# Tuning a minibinder against the ATP synthase epsilon chain

A phenylalanine on a beta strand is the landmark of this site, with a valine nearby and charged residues around the rim. It belongs to the target, the ATP synthase epsilon chain from Bacteroidales. All structures and binding effects described here come from computation, not from measurement.

Target sequence: MLQLVIVSPSGVVSRTAVEKVSFPGEMGAFTVLQGHAPLVSGLVRGEIVYAADGREERVGIVGGFVKVCRDEVEACVEIDAAKN

Starting binder, 67 residues: SERDEARRFARRIQRRASRFGIELRLLAIEYDPEDGVWYLVFRAADDDEIYVGQFPPPDAADAAAPQ

Co-folded model of the target and the binder:
Amino acid sequence: MLQLVIVSPSGVVSRTAVEKVSFPGEMGAFTVLQGHAPLVSGLVRGEIVYAADGREERVGIVGGFVKVCRDEVEACVEIDAAKN
Amino acid sequence: SERDEARRFARRIQRRASRFGIELRLLAIEYDPEDGVWYLVFRAADDDEIYVGQFPPPDAADAAAPQ
């Protein structure tokens, strides 16, 4: 499982084990799976999407940054309050 | 040039990370002709790990499978 942590300047928004997670990238949405090589990427306005316990979760963001390493996914974001 | 574009993109990543207190040091910019992308190699000061950015950035057609 991937260990997903979503943080904002005000604190931790979510900490979840997931099989995959999608991010709003500059060239469109992209998805991170287990075993992904180390990655950093910028994020734009959109939604972070992941499944937890068979339910789809969506976190609206204004923008941010993600780093991936050894199945750990840390997304540092500005939350879009209007979308959550 | 594409290399200059890749370098500017790497600096954008650095600025974005720095806003969240994550300092990335750019170590290398390497072109991979098989994938048709530039890899941007960083070291993160907070955990001393290596992270790789991609120019052009990933899109919906790119599975996030291991490289």

The binder lays its first helix across target F65 and V40, pairs its third strand with the target backbone, and trails a long terminal loop past target M27 and F30. Each step mutates the current lead, the best design so far.

Step 1. Problem: What does V52Q do in the binder's third strand? Solution: It is predicted to be neutral, so the starting design stays. Either residue forms a backbone hydrogen bond with target V40, an interaction that needs no particular side chain.

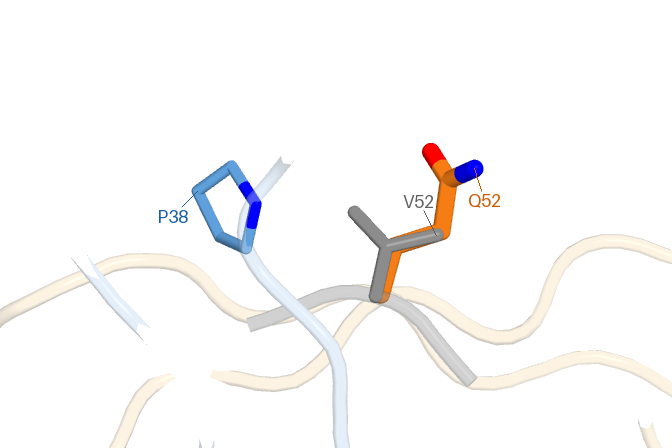
V52Q beside target P38, with the old side chain in gray, the new one in orange and the target in blue. Here and below, any dashes link polar atoms that lie close in one sampled model; only those that persist from model to model count as bonds in the text.

Step 2. Problem: How does the binder fare with F9I/I22L, in the first helix and the following loop? Solution: The pair is expected to reduce affinity and is dropped. Binder F9 normally rests against target E26, and I22 against F65 and K67. The mutant cannot be placed reliably, so neither change in hydrophobic shape can be singled out.

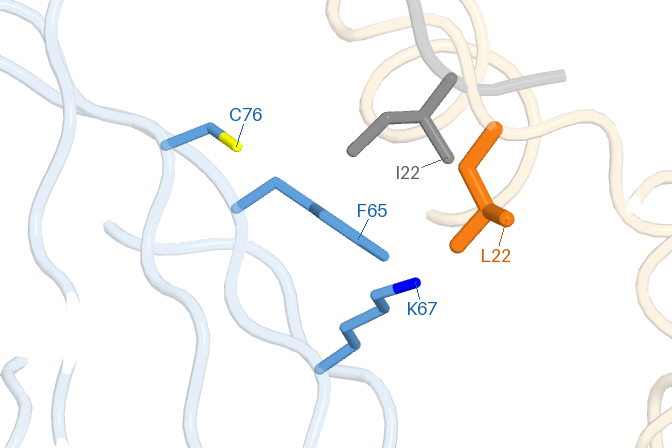
I22L near target F65, K67 and C76.

Step 3. Problem: What follows from L24G/D47E, in the binder's first strand and an acidic loop? Solution: These mutations are predicted to diminish binding and are not kept. Binder L24 has no consistent partner, while D47 forms a salt bridge with target K67. The mutant's binding mode is uncertain; glycine may loosen the strand, or the longer acid may fit poorly.

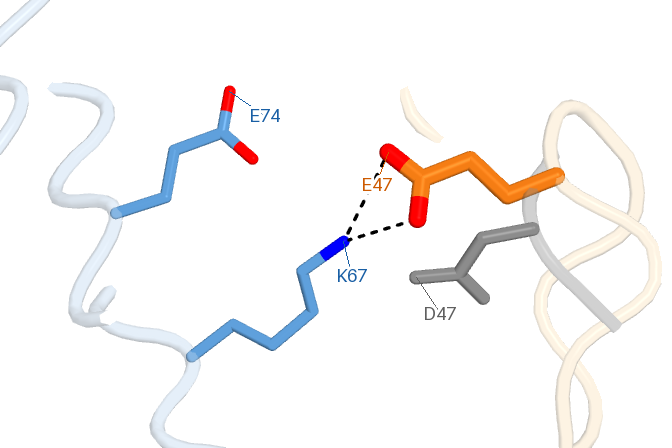
D47E with target K67 and E74.

Step 4. Problem: Does I13L, in the binder's first helix, make a difference? Solution: It is predicted to boost binding greatly and gives the new current lead. Isoleucine contacts target V40, whereas leucine reaches S41 as well. Moving the branch away from the backbone probably suits both the helix and this surface. The gain comes even though binder R19 loses its salt bridge to target E78 and binder F20 leaves target P9.

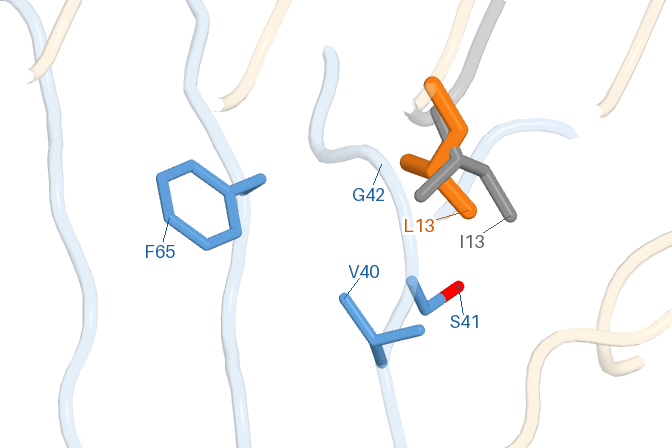
I13L among target V40, S41, G42 and F65.

Step 5. Problem: What happens with D47L/A60Q, both in binder loops? Solution: The pair is predicted to be strongly deleterious and is discarded. Leucine cannot replace the salt bridge from binder D47 to target K67, and glutamine adds bulk where A60 grazes target M27 and A29. Either could matter, but no dependable complex emerges to tell.

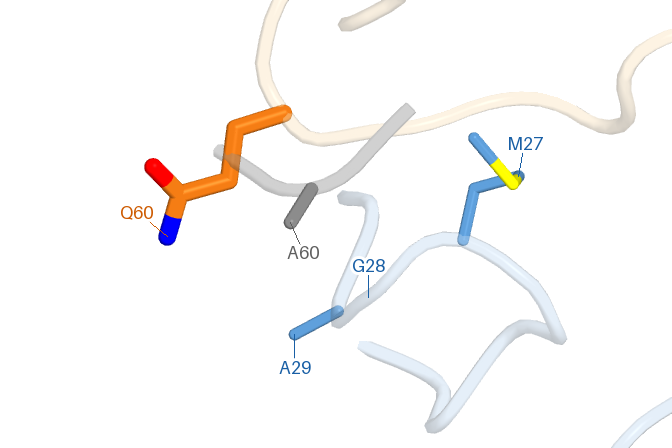
A60Q beside target M27, G28 and A29.

Step 6. Problem: What is the effect of F20R in the binder's first helix? Solution: It is expected to reduce affinity sharply, so phenylalanine stays. Its ring covers target G64, F65, C76 and V77. With arginine the binder finds no convincing position, plausibly because a charge is costly to bury on this largely nonpolar patch.

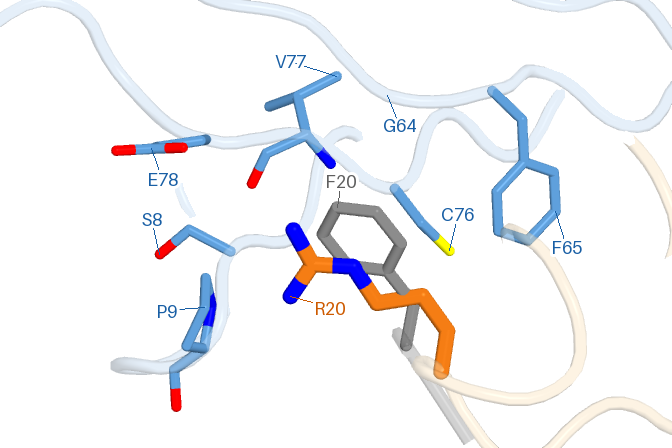
F20R amid target P9, G64, F65, C76, V77 and E78.

Step 7. Problem: How does V52Q behave now that the binder carries L13? Solution: It is again predicted to be neutral and is left out. The backbone bond to target V40 persists, joined by one to P38. Binder L13 shifts from target V40 to F65, among other small rearrangements that bring no net gain.

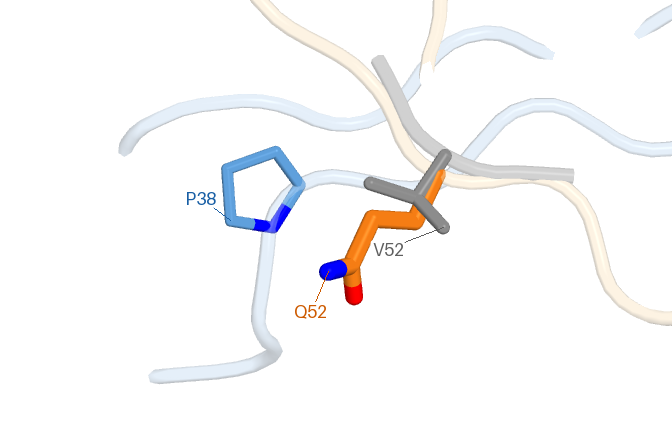
V52Q next to target P38.

Step 8. Problem: What comes of D47E/P66I, in the binder's acidic loop and tail? Solution: The modelled interface deteriorates badly, and the current lead stands. Binder E47 still pairs with target K67 but approaches the like charge of E74, while binder D46 loses its own bridge to K67. In the tail, proline's contact with target H36 gives way to a faint touch on G35 and H36. Repulsion is a plausible cause, though the tail may contribute.

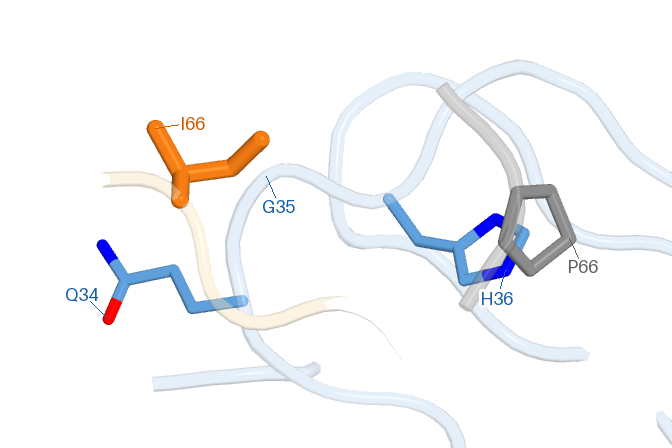
P66I near target Q34, G35 and H36, with the old binder laid onto the new pose.

Step 9. Problem: How does the binder respond to F20W/P58A, in its first helix and terminal loop? Solution: The combination is predicted to diminish binding greatly and is set aside. Tryptophan spreads onto target S8, P9 and E78 but leaves F65. Alanine gives up proline's packing against target F30 and only brushes M27. A wider aromatic footprint apparently cannot make up for these losses.

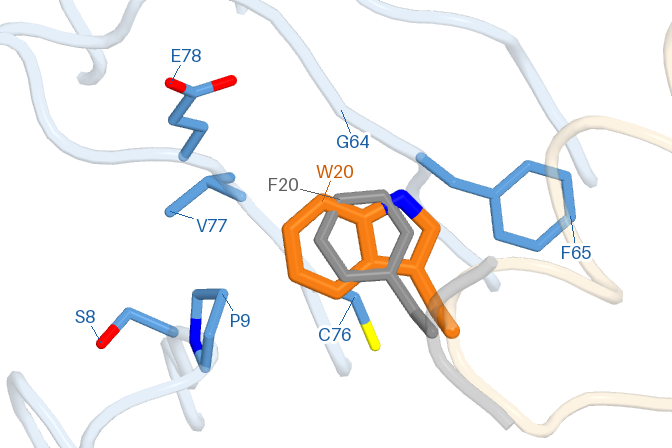
F20W among target S8, P9, G64, F65, C76, V77 and E78.

Step 10. Problem: What about R16D/A17L, at adjacent positions in the binder's first helix? Solution: This pair is expected to reduce affinity steeply and is rejected. Binder R16 hydrogen-bonds to the backbone of target L43 and G64, and A17 sits against F65. The mutant has no trustworthy placement. Aspartate cannot donate those bonds and may be repelled by target E26, while leucine may crowd F65.

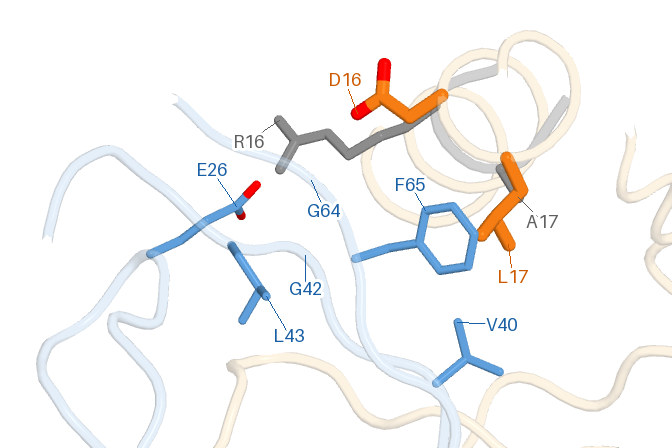
R16D/A17L with target E26, L43, G64 and F65.

Step 11. Problem: And what of R16G/A17F at the same positions? Solution: It is predicted to be deleterious and is not retained. Glycine gives up arginine's hydrogen bonds, while the new ring contacts target V40, F65, V66 and K67. Meanwhile binder L13 leaves target V40, and binder F20 leaves G64 and F65, suggesting that bulk at position 17 displaces its neighbours.

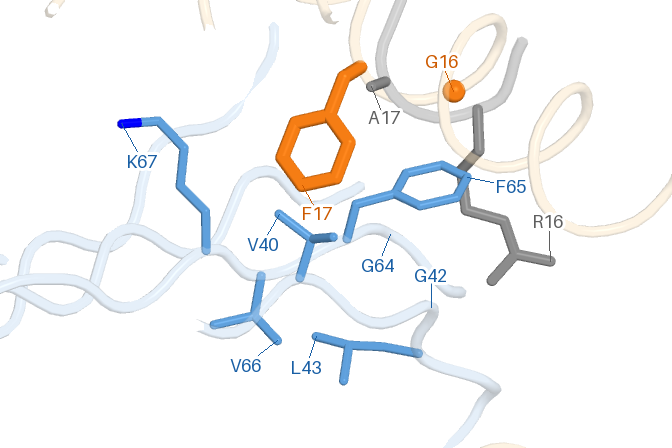
R16G/A17F with target V40, G64, F65, V66 and K67.

Step 12. Problem: What does F42W do in the binder's second strand? Solution: The modelled interface deteriorates severely, so F42 remains. Both rings touch target V40, but with tryptophan, binder V52 loses its backbone bond to that residue. Binder F20 also parts from target F65, and P58 from F30. The larger ring probably wedges the paired strands apart.

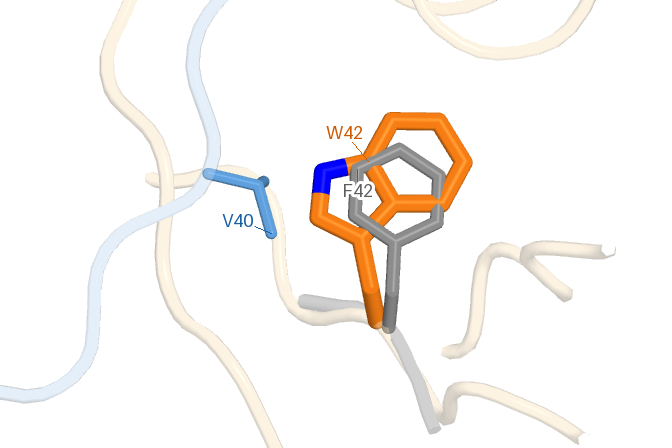
F42W against target V40.

Step 13. Problem: How does A60P play out in the binder's terminal loop? Solution: It is predicted to diminish binding and is dropped. Proline settles against target M27, G28 and A29, a stretch that alanine hardly reaches. However, binder P58 loses target F30 and binder L13 loses S41, so a stiffer loop may gain local contact at the expense of the wider fit.

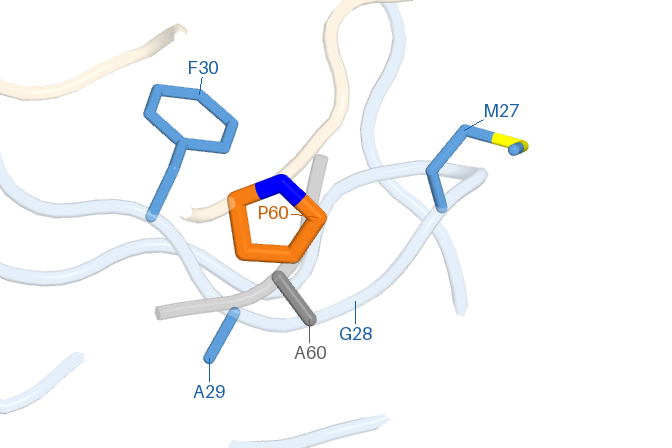
A60P along target M27, G28, A29 and F30.

Step 14. Problem: What results from F20W/P66Y, in the binder's first helix and tail? Solution: Affinity is expected to stay about level, and the current lead is unchanged. Tryptophan gains target P9 and again leaves F65, while tyrosine keeps H36 and adds A37. The contrast with step 9 casts suspicion on P58A there, although tyrosine could be masking a cost of tryptophan here.

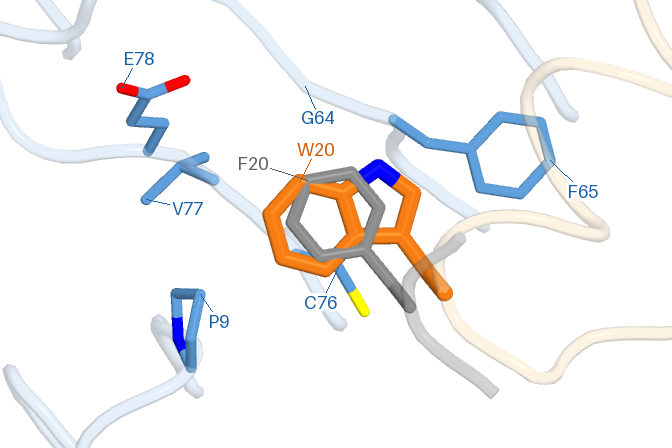
F20W beside target P9, G64, F65, C76 and V77.

Step 15. Problem: What does L24K/F42E do to the binder's first and second strands? Solution: It is predicted to be highly deleterious and goes no further. Binder F42 lies against target V40, and L24 just skims it. The mutant's docking is unresolved, but charges here probably suit neither that valine nor the binder's own core.

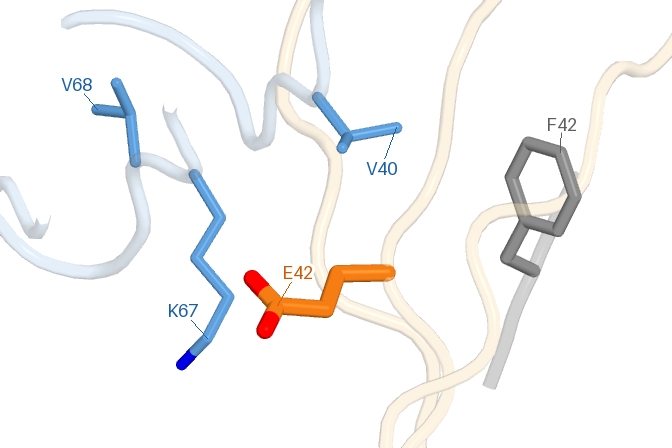
F42E near target V40, K67 and V68, with the variant laid onto the earlier design's pose.

Step 16. Problem: How does the binder fare with S18A/I22V, in the first helix and the following loop? Solution: The pair is expected to enhance affinity greatly and joins I13L in the current lead. Binder position 18 has no lasting target contact before or after. Valine keeps isoleucine's contact with target F65 but releases K67, and binder Q67 now meets target A37. Alanine may stabilize the helix and valine may ease crowding, but their contributions cannot be separated.

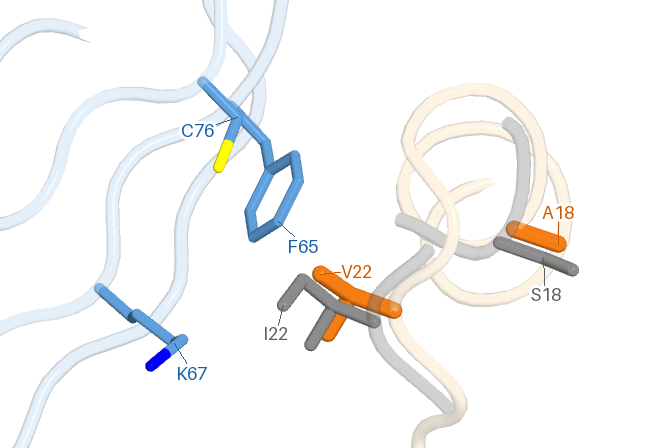
S18A/I22V with target F65, K67 and C76.

Step 17. Problem: Does D59S, in the binder's terminal loop, make a difference? Solution: It is predicted to be neutral and is not adopted. Aspartate lightly touches target M27, A29 and F30, whereas serine sits more firmly on M27. That gain may be offset as binder A63 and Q67 let go of target T31 and A37.

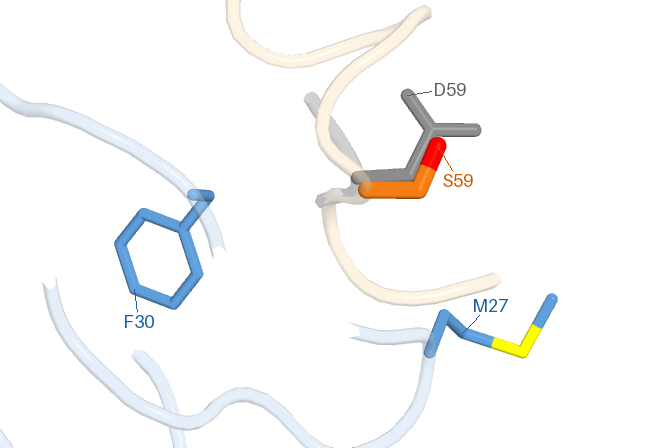
D59S beside target M27 and F30.

Step 18. Problem: What happens when D47N/D59N turns acids in the binder's loops into amides? Solution: Predicted binding scarcely changes, so the current lead stays. Binder N47 retains only a glancing contact with target K67, N59 rests on M27, and binder D46 no longer sits close to target E74. The D47 salt bridge thus seems dispensable here, perhaps because repulsion eases too.

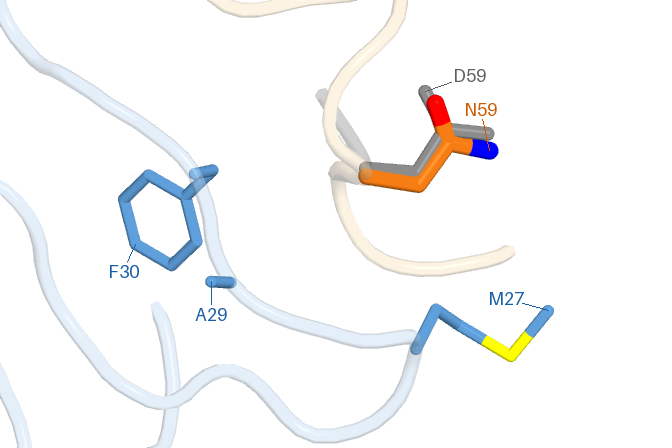
D59N near target M27, A29 and F30.

Step 19. Problem: What is the effect of R16L/D62R, in the binder's first helix and tail? Solution: The pair is predicted to be neutral and is not carried forward. Leucine forfeits arginine's backbone hydrogen bonds and its salt bridge to target E26, yet still covers G64 and F65. Binder position 62 has no regular partner either way. Nonpolar packing may compensate for the lost polar contacts.

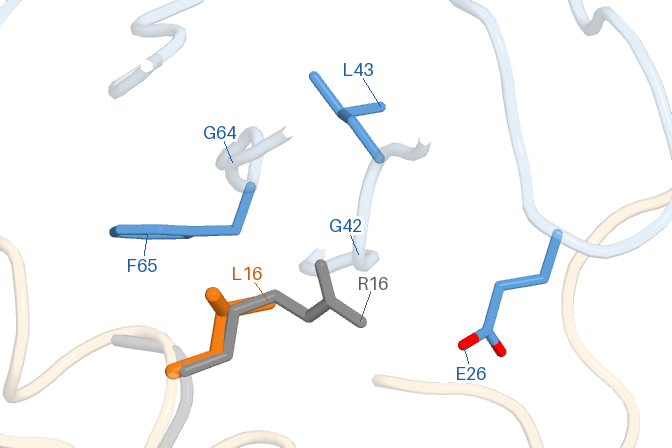
R16L among target E26, G42, L43, G64 and F65.

The best design overall carries I13L/S18A/I22V. Its interface is modelled with confidence, and it is predicted to bind far better than the starting binder.

Final sequence: SERDEARRFARRLQRRAARFGVELRLLAIEYDPEDGVWYLVFRAADDDEIYVGQFPPPDAADAAAPQ

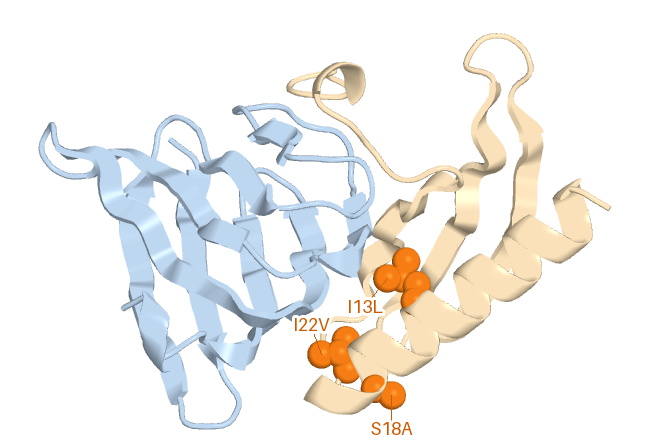
The whole final complex, with the target in pale blue, the binder in pale orange and the side chains of I13L/S18A/I22V as orange spheres.

What does this target want from a binder? The predictions favor closely fitted nonpolar side chains over target V40, F65 and C76. On the binder, that means leucine at 13, a small residue at 17, an aromatic ring at 20, phenylalanine at 42, and valine at 22 together with alanine at 18. Binder Y51, never varied, lies across target V40 and K67, while position 52 supplies a backbone hydrogen bond as either valine or glutamine. Position 16 appears to need enough length to cover target G64 and F65, as arginine and leucine both do.

At the rim, the favored design keeps binder P58 against target F30 and offers acids to target K67 and R70, although asparagine appears tolerated at binder position 47. The predictions argue against charges on the nonpolar patch, tryptophan at 42 and proline at 60. Less certainly, since these came paired with other mutations, they also discourage bulk at 17 and glutamate or leucine at 47. A new contact seems worth little if it unsettles the packing and strand pairing around it.